# Designing a nanobody against universal stress protein UspA

The nanobody covers a largely helical surface of UspA from an unclassified Desulfuromonadales bacterium, where aromatic side chains lie among acidic and basic ones. Every structure and outcome described here is computed, and none comes from a binding experiment.

Target sequence: MPWSVELNTELDLIESIYSGYVTICEVEAATLKAFDLASKERPSRFLTELREVELEHSVADLYFIPKEWQRMQAMRMSRLALLVFGCEAMMKDLQFFETTCHNQGWQVRIFTQRQDAIDWLQR

Starting nanobody: QVQLVESGGGLVQAGGSLRLSCAASGSLSDVLGMGWYRQAPGKQRELVAAILDDGITIYADSVKGRFTISRDNAKNTVYLQMNSLKPGDTAVYYCNLVQFLSRRRHNYWGQGTQVTVSS

In silico complex, binder last:
Amino acid sequence: MPWSVELNTELDLIESIYSGYVTICEVEAATLKAFDLASKERPSRFLTELREVELEHSVADLYFIPKEWQRMQAMRMSRLALLVFGCEAMMKDLQFFETTCHNQGWQVRIFTQRQDAIDWLQR
Amino acid sequence: QVQLVESGGGLVQAGGSLRLSCAASGSLSDVLGMGWYRQAPGKQRELVAAILDDGITIYADSVKGRFTISRDNAKNTVYLQMNSLKPGDTAVYYCNLVQFLSRRRHNYWGQGTQVTVSS
Repeated sequence: MPWSVELNTELDLIESIYSGYVTICEVEAATLKAFDLASKERPSRFLTELREVELEHSVADLYFIPKEWQRMQAMRMSRLALLVFGCEAMMKDLQFFETTCHNQGWQVRIFTQRQDAIDWLQR
Repeated sequence: QVQLVESGGGLVQAGGSLRLSCAASGSLSDVLGMGWYRQAPGKQRELVAAILDDGITIYADSVKGRFTISRDNAKNTVYLQMNSLKPGDTAVYYCNLVQFLSRRRHNYWGQGTQVTVSS
């Protein structure tokens, strides 16, 4: 599988790691796994690693994903940090995604350094 | 199950207009959006326009200002008004419906309708 999802108990966050060529169907499968690991008693924090991935997506997918989160009962998600490589093309799509998520009430942010992401998730 | 019935394609001269229609029927709960994709020979299928369940519209850069997507909720039908057509718009146009049901995305596609723009 081009993805893995694990609970990091030391940092109290759920880490999703994508690598290689990844489709939207695979993102959906990983997302369901991540929400299955989420706490039922308190909101969870999520870190998603995208520095080694090529995502297959359209602009419409960037709108559908946060709407799908509402239908997955993802109200247990407090913050999502996306860890990306800083190339211009990938950043443009992910900044649009970040804005779309914010407009729909989700706390999503983009980082290029893991420690910065962890610091933000733990605030 | 969802069925999509497309109409309105054909041959038109550059600068002309066409209107595509797509009527959806079947189990239409939890639809996230409908739209149009196109595929020219030897090219990947690309998004042309979409209209989401909340009314937000999305357009490919290549068609902005020339194409308009609209929806008739009473008829579960979306329309693509294509104005100022160019030979580069020649493609098979596919209606698409996206449903999120049972925690999974389901994509439905029409059979496609040919749009040919002669120079």

Residues are numbered sequentially along each chain, without an antibody numbering scheme. Each design makes substitutions in the baseline, the best nanobody so far, whose binding loops are CDR1, CDR2 and CDR3.

Design 1. What follows from D to E at position 30 in CDR1, with R to Y at position 103 and R to Q at position 105 in CDR3? Prediction: the design is inferior by the score. Binder R103 had formed a salt bridge with target D36, and R105 with target E28, D61 and E68. The nanobody now sits differently, with E30 and Q105 reaching target K92 and Y103 lacking a steady partner. Losing those charge pairs is a likely cause.

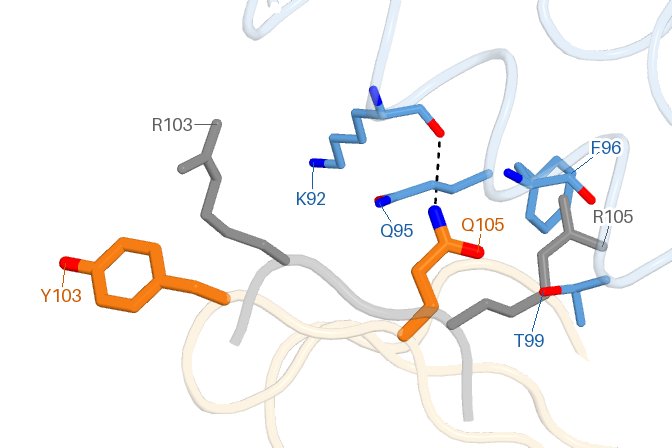
R to Q at position 105 and R to Y at position 103, with the old binder overlaid on the new pose, old side chains gray, new ones orange, and target K92, Q95, F96 and T99 blue. These views use one predicted model apiece and draw its polar contacts as dashes; the discussion ignores those that don't recur across predictions.

Design 2. How do D to W at position 30 and F to Y at position 100, in CDR3, fare? Prediction: they are expected to hurt. Binder W30 rests against target R71 but cannot make aspartate's salt bridge, while Y100 keeps phenylalanine's contacts with target E68, R71 and M72. Either substitution could be responsible.

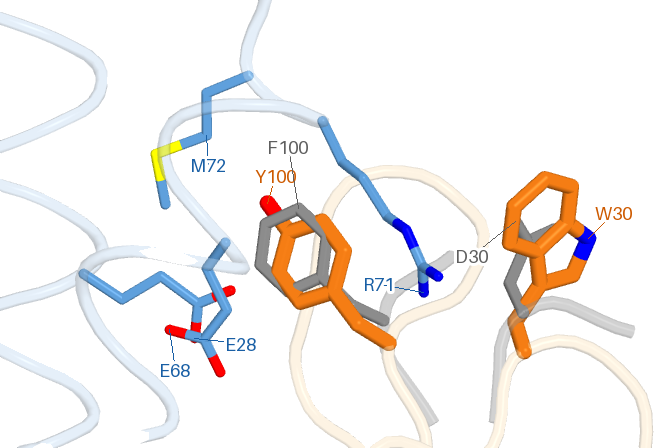
F to Y at position 100 and D to W at position 30, with target E28, E68, R71 and M72.

Design 3. What about L to V at position 52 and D to E at position 54, both in CDR2? Prediction: the pair boosts modelled binding and becomes the baseline. The smaller V52 still meets target Y63 and F64, and E54 still pairs with target K67. Binder D53 loses K67, but framework L47 and D61 gain target S58 and K92, respectively. A subtly better seating may explain the gain.

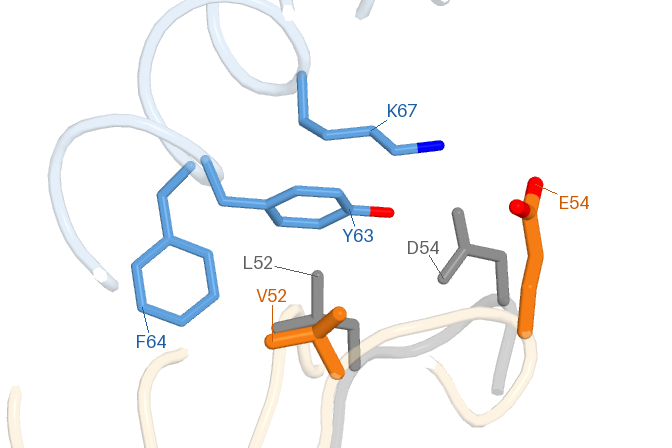
L to V at position 52 and D to E at position 54, with target Y63, F64 and K67.

Design 4. What comes of D to E at position 30, L to N at position 32 in CDR1, and R to K at position 105? Prediction: computed binding is greatly diminished. E30 keeps the bridge to target R71, but polar N32 only grazes target F64 and R71, where leucine had packed. K105 retains target E28 and E68 while losing D61 and F64. Both losses plausibly contribute.

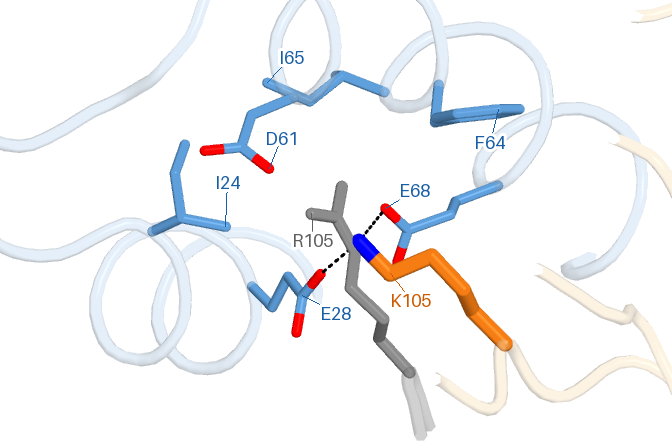
R to K at position 105, with target E28, D61, F64 and E68.

Design 5. What does F to Y at position 100 do alone? Prediction: it is expected to hurt badly. Phenylalanine lay against target E68, R71 and M72, whereas tyrosine hardly reaches the first two. The nanobody shifts, and its D30 loses the bridge to target R71. The added hydroxyl seems hard to accommodate here.

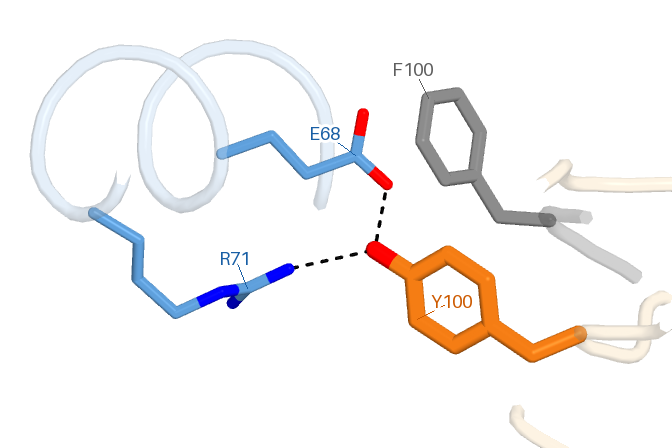
F to Y at position 100, with target E68 and R71 and the old binder overlaid on the new pose.

Design 6. How does F to W at position 100 combine with R to K at position 105? Prediction: by the score, the result is far inferior. W100 keeps phenylalanine's partners, but K105 again misses target D61 and F64. Lysine's single amino group probably cannot span the acids as arginine's broad guanidinium does, though the bulkier ring may also cost something.

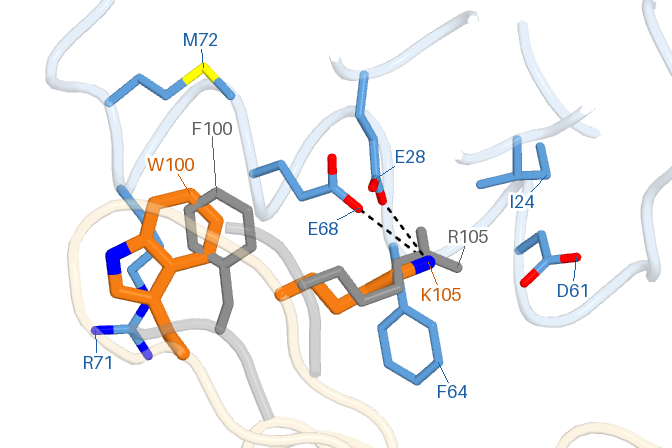
R to K at position 105 and F to W at position 100, with target E28, D61, E68 and R71.

Design 7. What is the effect of A to S at position 50 in CDR2? Prediction: expected binding is essentially unchanged, and the baseline keeps alanine. Alanine only brushes target A60, and serine brushes target A60 and F64, so the hydroxyl appears to have little to engage.

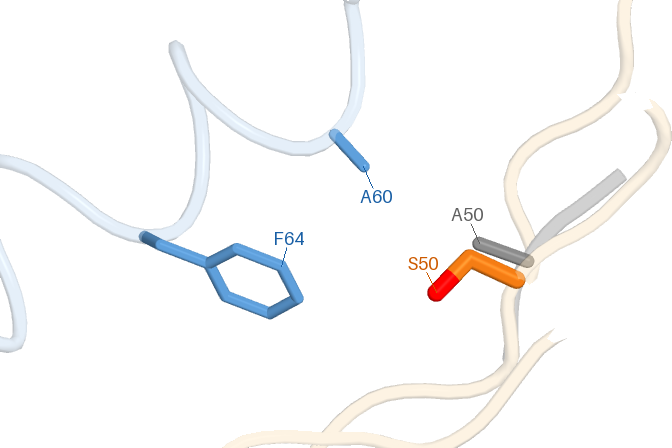
A to S at position 50, with target A60 and F64.

Design 8. And V to P at position 52? Prediction: proline is superior by the score and is carried forward. It touches target Y63 and F64 as valine did. Hydrogen bonds involving backbone atoms now link binder E54, I56 and R105 to target K67, Y63 and D61, respectively. Proline restricts the backbone and may hold CDR2 in a shape that suits this surface.

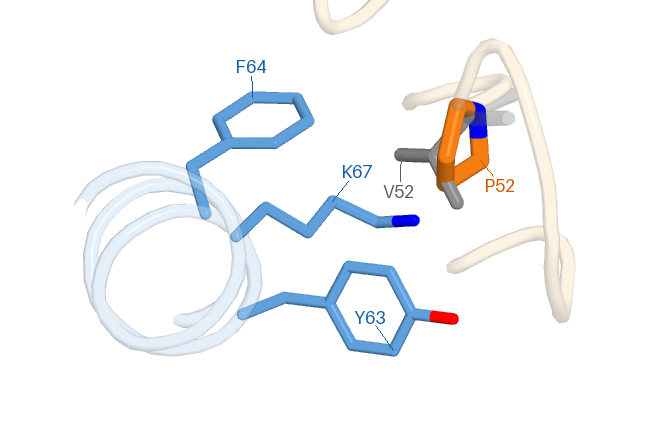
V to P at position 52, with target Y63, F64 and K67.

Design 9. What happens with E to D at position 54, plus Q to I at position 99 and S to D at position 102 in CDR3? Prediction: together they are expected to help, and all enter the baseline. E54 had a backbone hydrogen bond to target K67. The shorter D54 forms a salt bridge with K67 and both touches and hydrogen-bonds to target Y63. Positions 99 and 102 have no lasting target contact before or after, but indirect contributions remain possible.

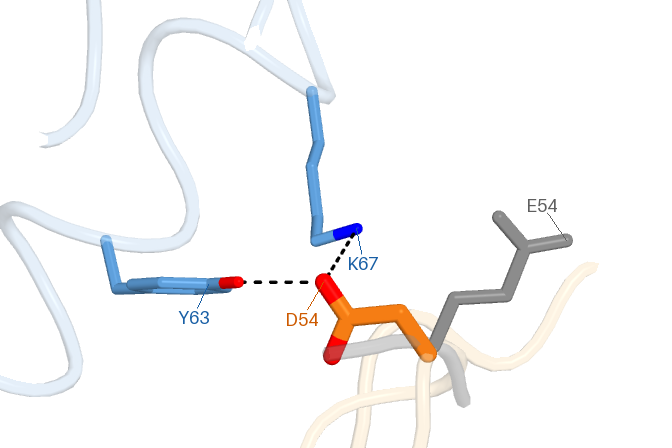
E to D at position 54, with target Y63 and K67.

Design 10. Where do D to S at position 30, L to N at position 32 and P to H at position 52 lead? Prediction: the design is far inferior by the score. It cannot be placed reliably, so its contacts are unknown. The substitutions remove the acid paired with target R71 and two nonpolar side chains against target F64, which may explain the drop.

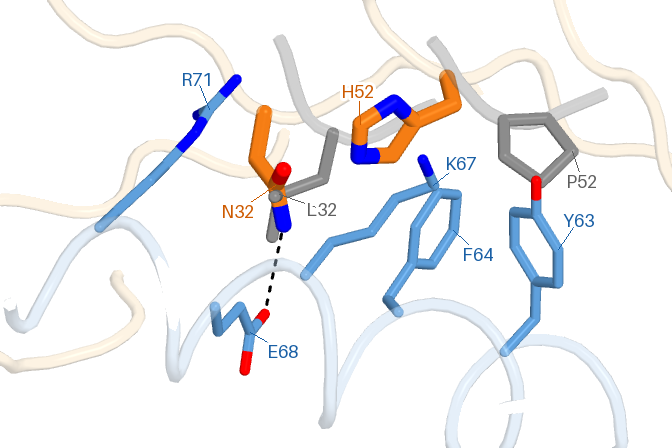
L to N at position 32 and P to H at position 52, with target Y63, F64 and R71.

Design 11. How does CDR3 take V to L at position 98 and R to T at position 104? Prediction: modelled binding diminishes. Position 98 still contacts target F64, and 104 still only skims target E28, so these contacts offer no explanation. Elsewhere, binder Y37 and R105 lose hydrogen bonds to target S58 and D61.

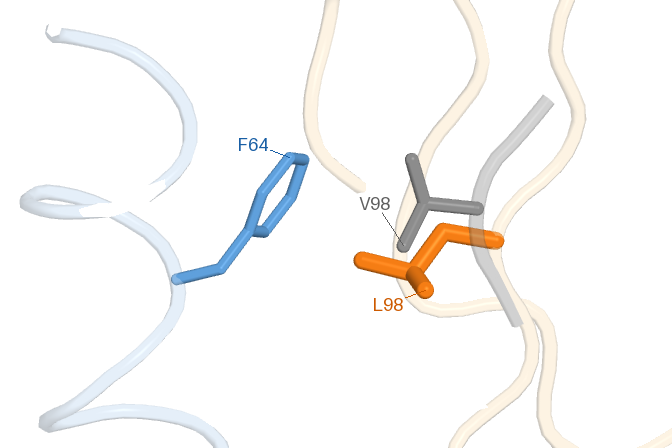
V to L at position 98, with target F64.

Design 12. What results from P to V at position 52 with R to I at position 105? Prediction: this is expected to hurt severely. The nanobody adopts another pose, in which V52 meets target V59, A60 and Y63 but not F64. I105 leaves the acids for target Q95, F96 and T99, perhaps because it has no charge to offer them.

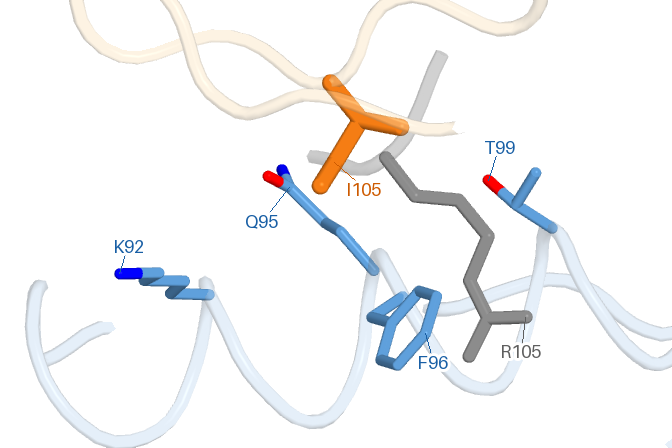
R to I at position 105, with target K92, Q95, F96 and T99 and the old binder overlaid on the new pose.

Design 13. What does R to W at position 105 do by itself? Prediction: computed binding diminishes sharply, and no trustworthy pose emerges. Arginine had bridged target E28, D61 and E68 while lying against target I24 and F64. Tryptophan supplies bulk without charge, which apparently cannot replace that network.

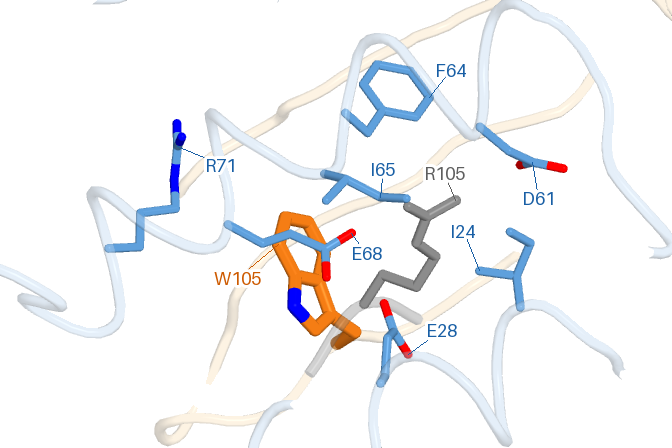
R to W at position 105, overlaid on the earlier design's pose, with target I24, E28, D61, F64 and E68.

Design 14. What about G to A at position 33 in CDR1 and D to Y at position 53 in CDR2? Prediction: the pair is far inferior by the score, and its placement is uncertain. Tyrosine cannot reproduce binder D53's salt bridges to target K67 and R71. Alanine might also crowd target F64, which glycine only just touched.

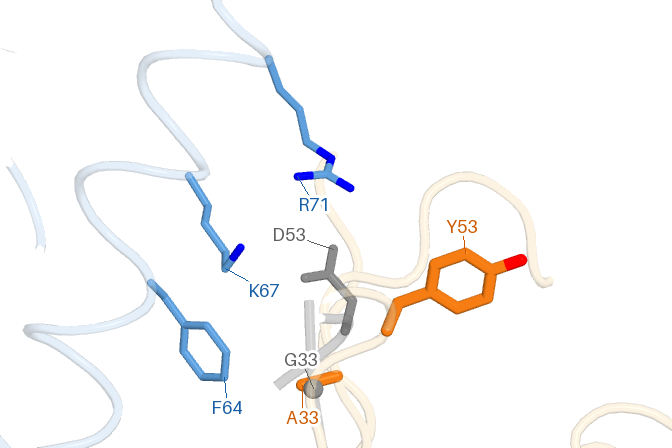
D to Y at position 53 and G to A at position 33, with target F64, K67 and R71.

Design 15. How do D to T at position 54, I to Y at position 56 in CDR2, and F to Y at position 100 fare? Prediction: they are expected to hurt greatly. T54 loses aspartate's hold on target Y63 and K67. Y56 keeps target Y63 and adds F96, while Y100 stays against target E68 and R71. The missing acid is one suspect, and design 5 makes Y100 another.

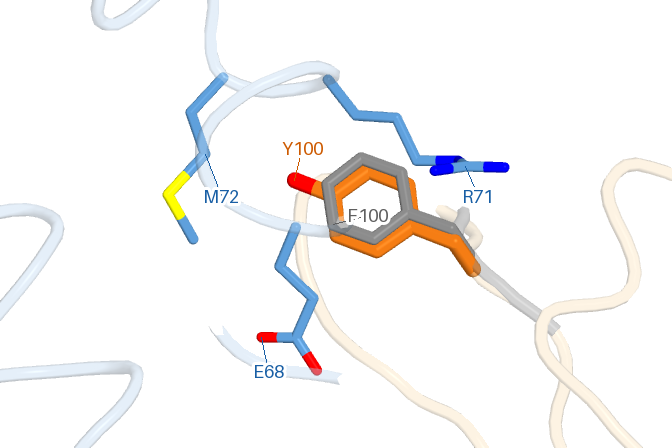
F to Y at position 100, with target E68, R71 and M72.

Design 16. What follows from L to S at position 32, D to E at position 53 and R to K at position 105? Prediction: expected binding is much diminished, with no dependable pose to inspect. The charges are preserved, so altered salt-bridge geometry or the loss of leucine's packing against target F64 and R71 may be responsible.

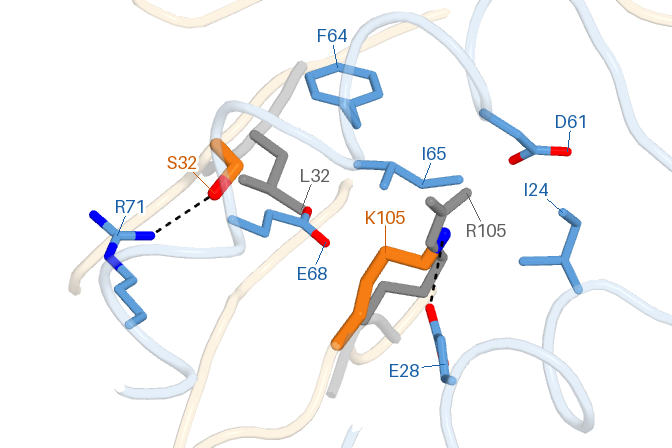
R to K at position 105 and L to S at position 32, with target E28, D61, F64, E68 and R71.

The best nanobody overall is design 9, far superior to the start by the score and with a confidently predicted interface. Its net substitutions are L to P at position 52, Q to I at position 99 and S to D at position 102.

Final nanobody: QVQLVESGGGLVQAGGSLRLSCAASGSLSDVLGMGWYRQAPGKQRELVAAIPDDGITIYADSVKGRFTISRDNAKNTVYLQMNSLKPGDTAVYYCNLVIFLDRRRHNYWGQGTQVTVSS

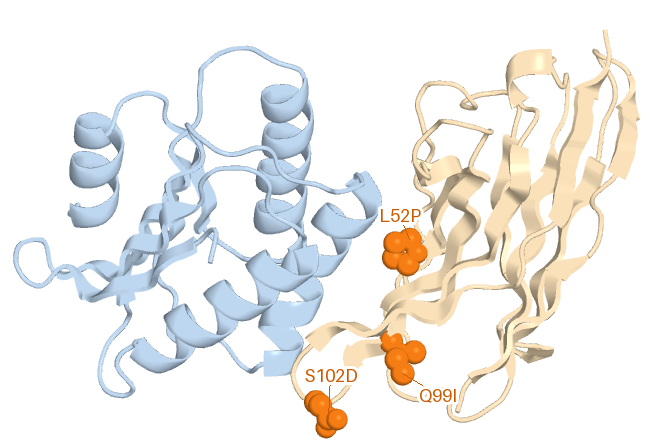
The final complex, with the target pale blue, the binder pale orange and side chains that differ from the start as orange spheres.

The predictions favor a binder that matches both charged parts of this surface. Arginine at binder position 105 serves target E28, D61 and E68, and R103 pairs with target D36. Aspartates at binder positions 30, 53 and 54 face the basic patch of target K67 and R71.

Around target Y63 and F64, the predictions favor nonpolar side chains: proline at binder position 52, supported by L32, I56, I58 and V98. Phenylalanine is preferred at position 100, against target E68 and R71. Framework Y37, L47 and D61 extend the interface to target S58, A60 and K92.

The clearest things to avoid are tryptophan at binder position 105 and tyrosine at 100, each tested alone. Other replacements of R105, even lysine, also fare poorly, as do polar residues at 32 and removal of the loop acids at 30, 53 or 54, although that evidence comes only from combined substitutions.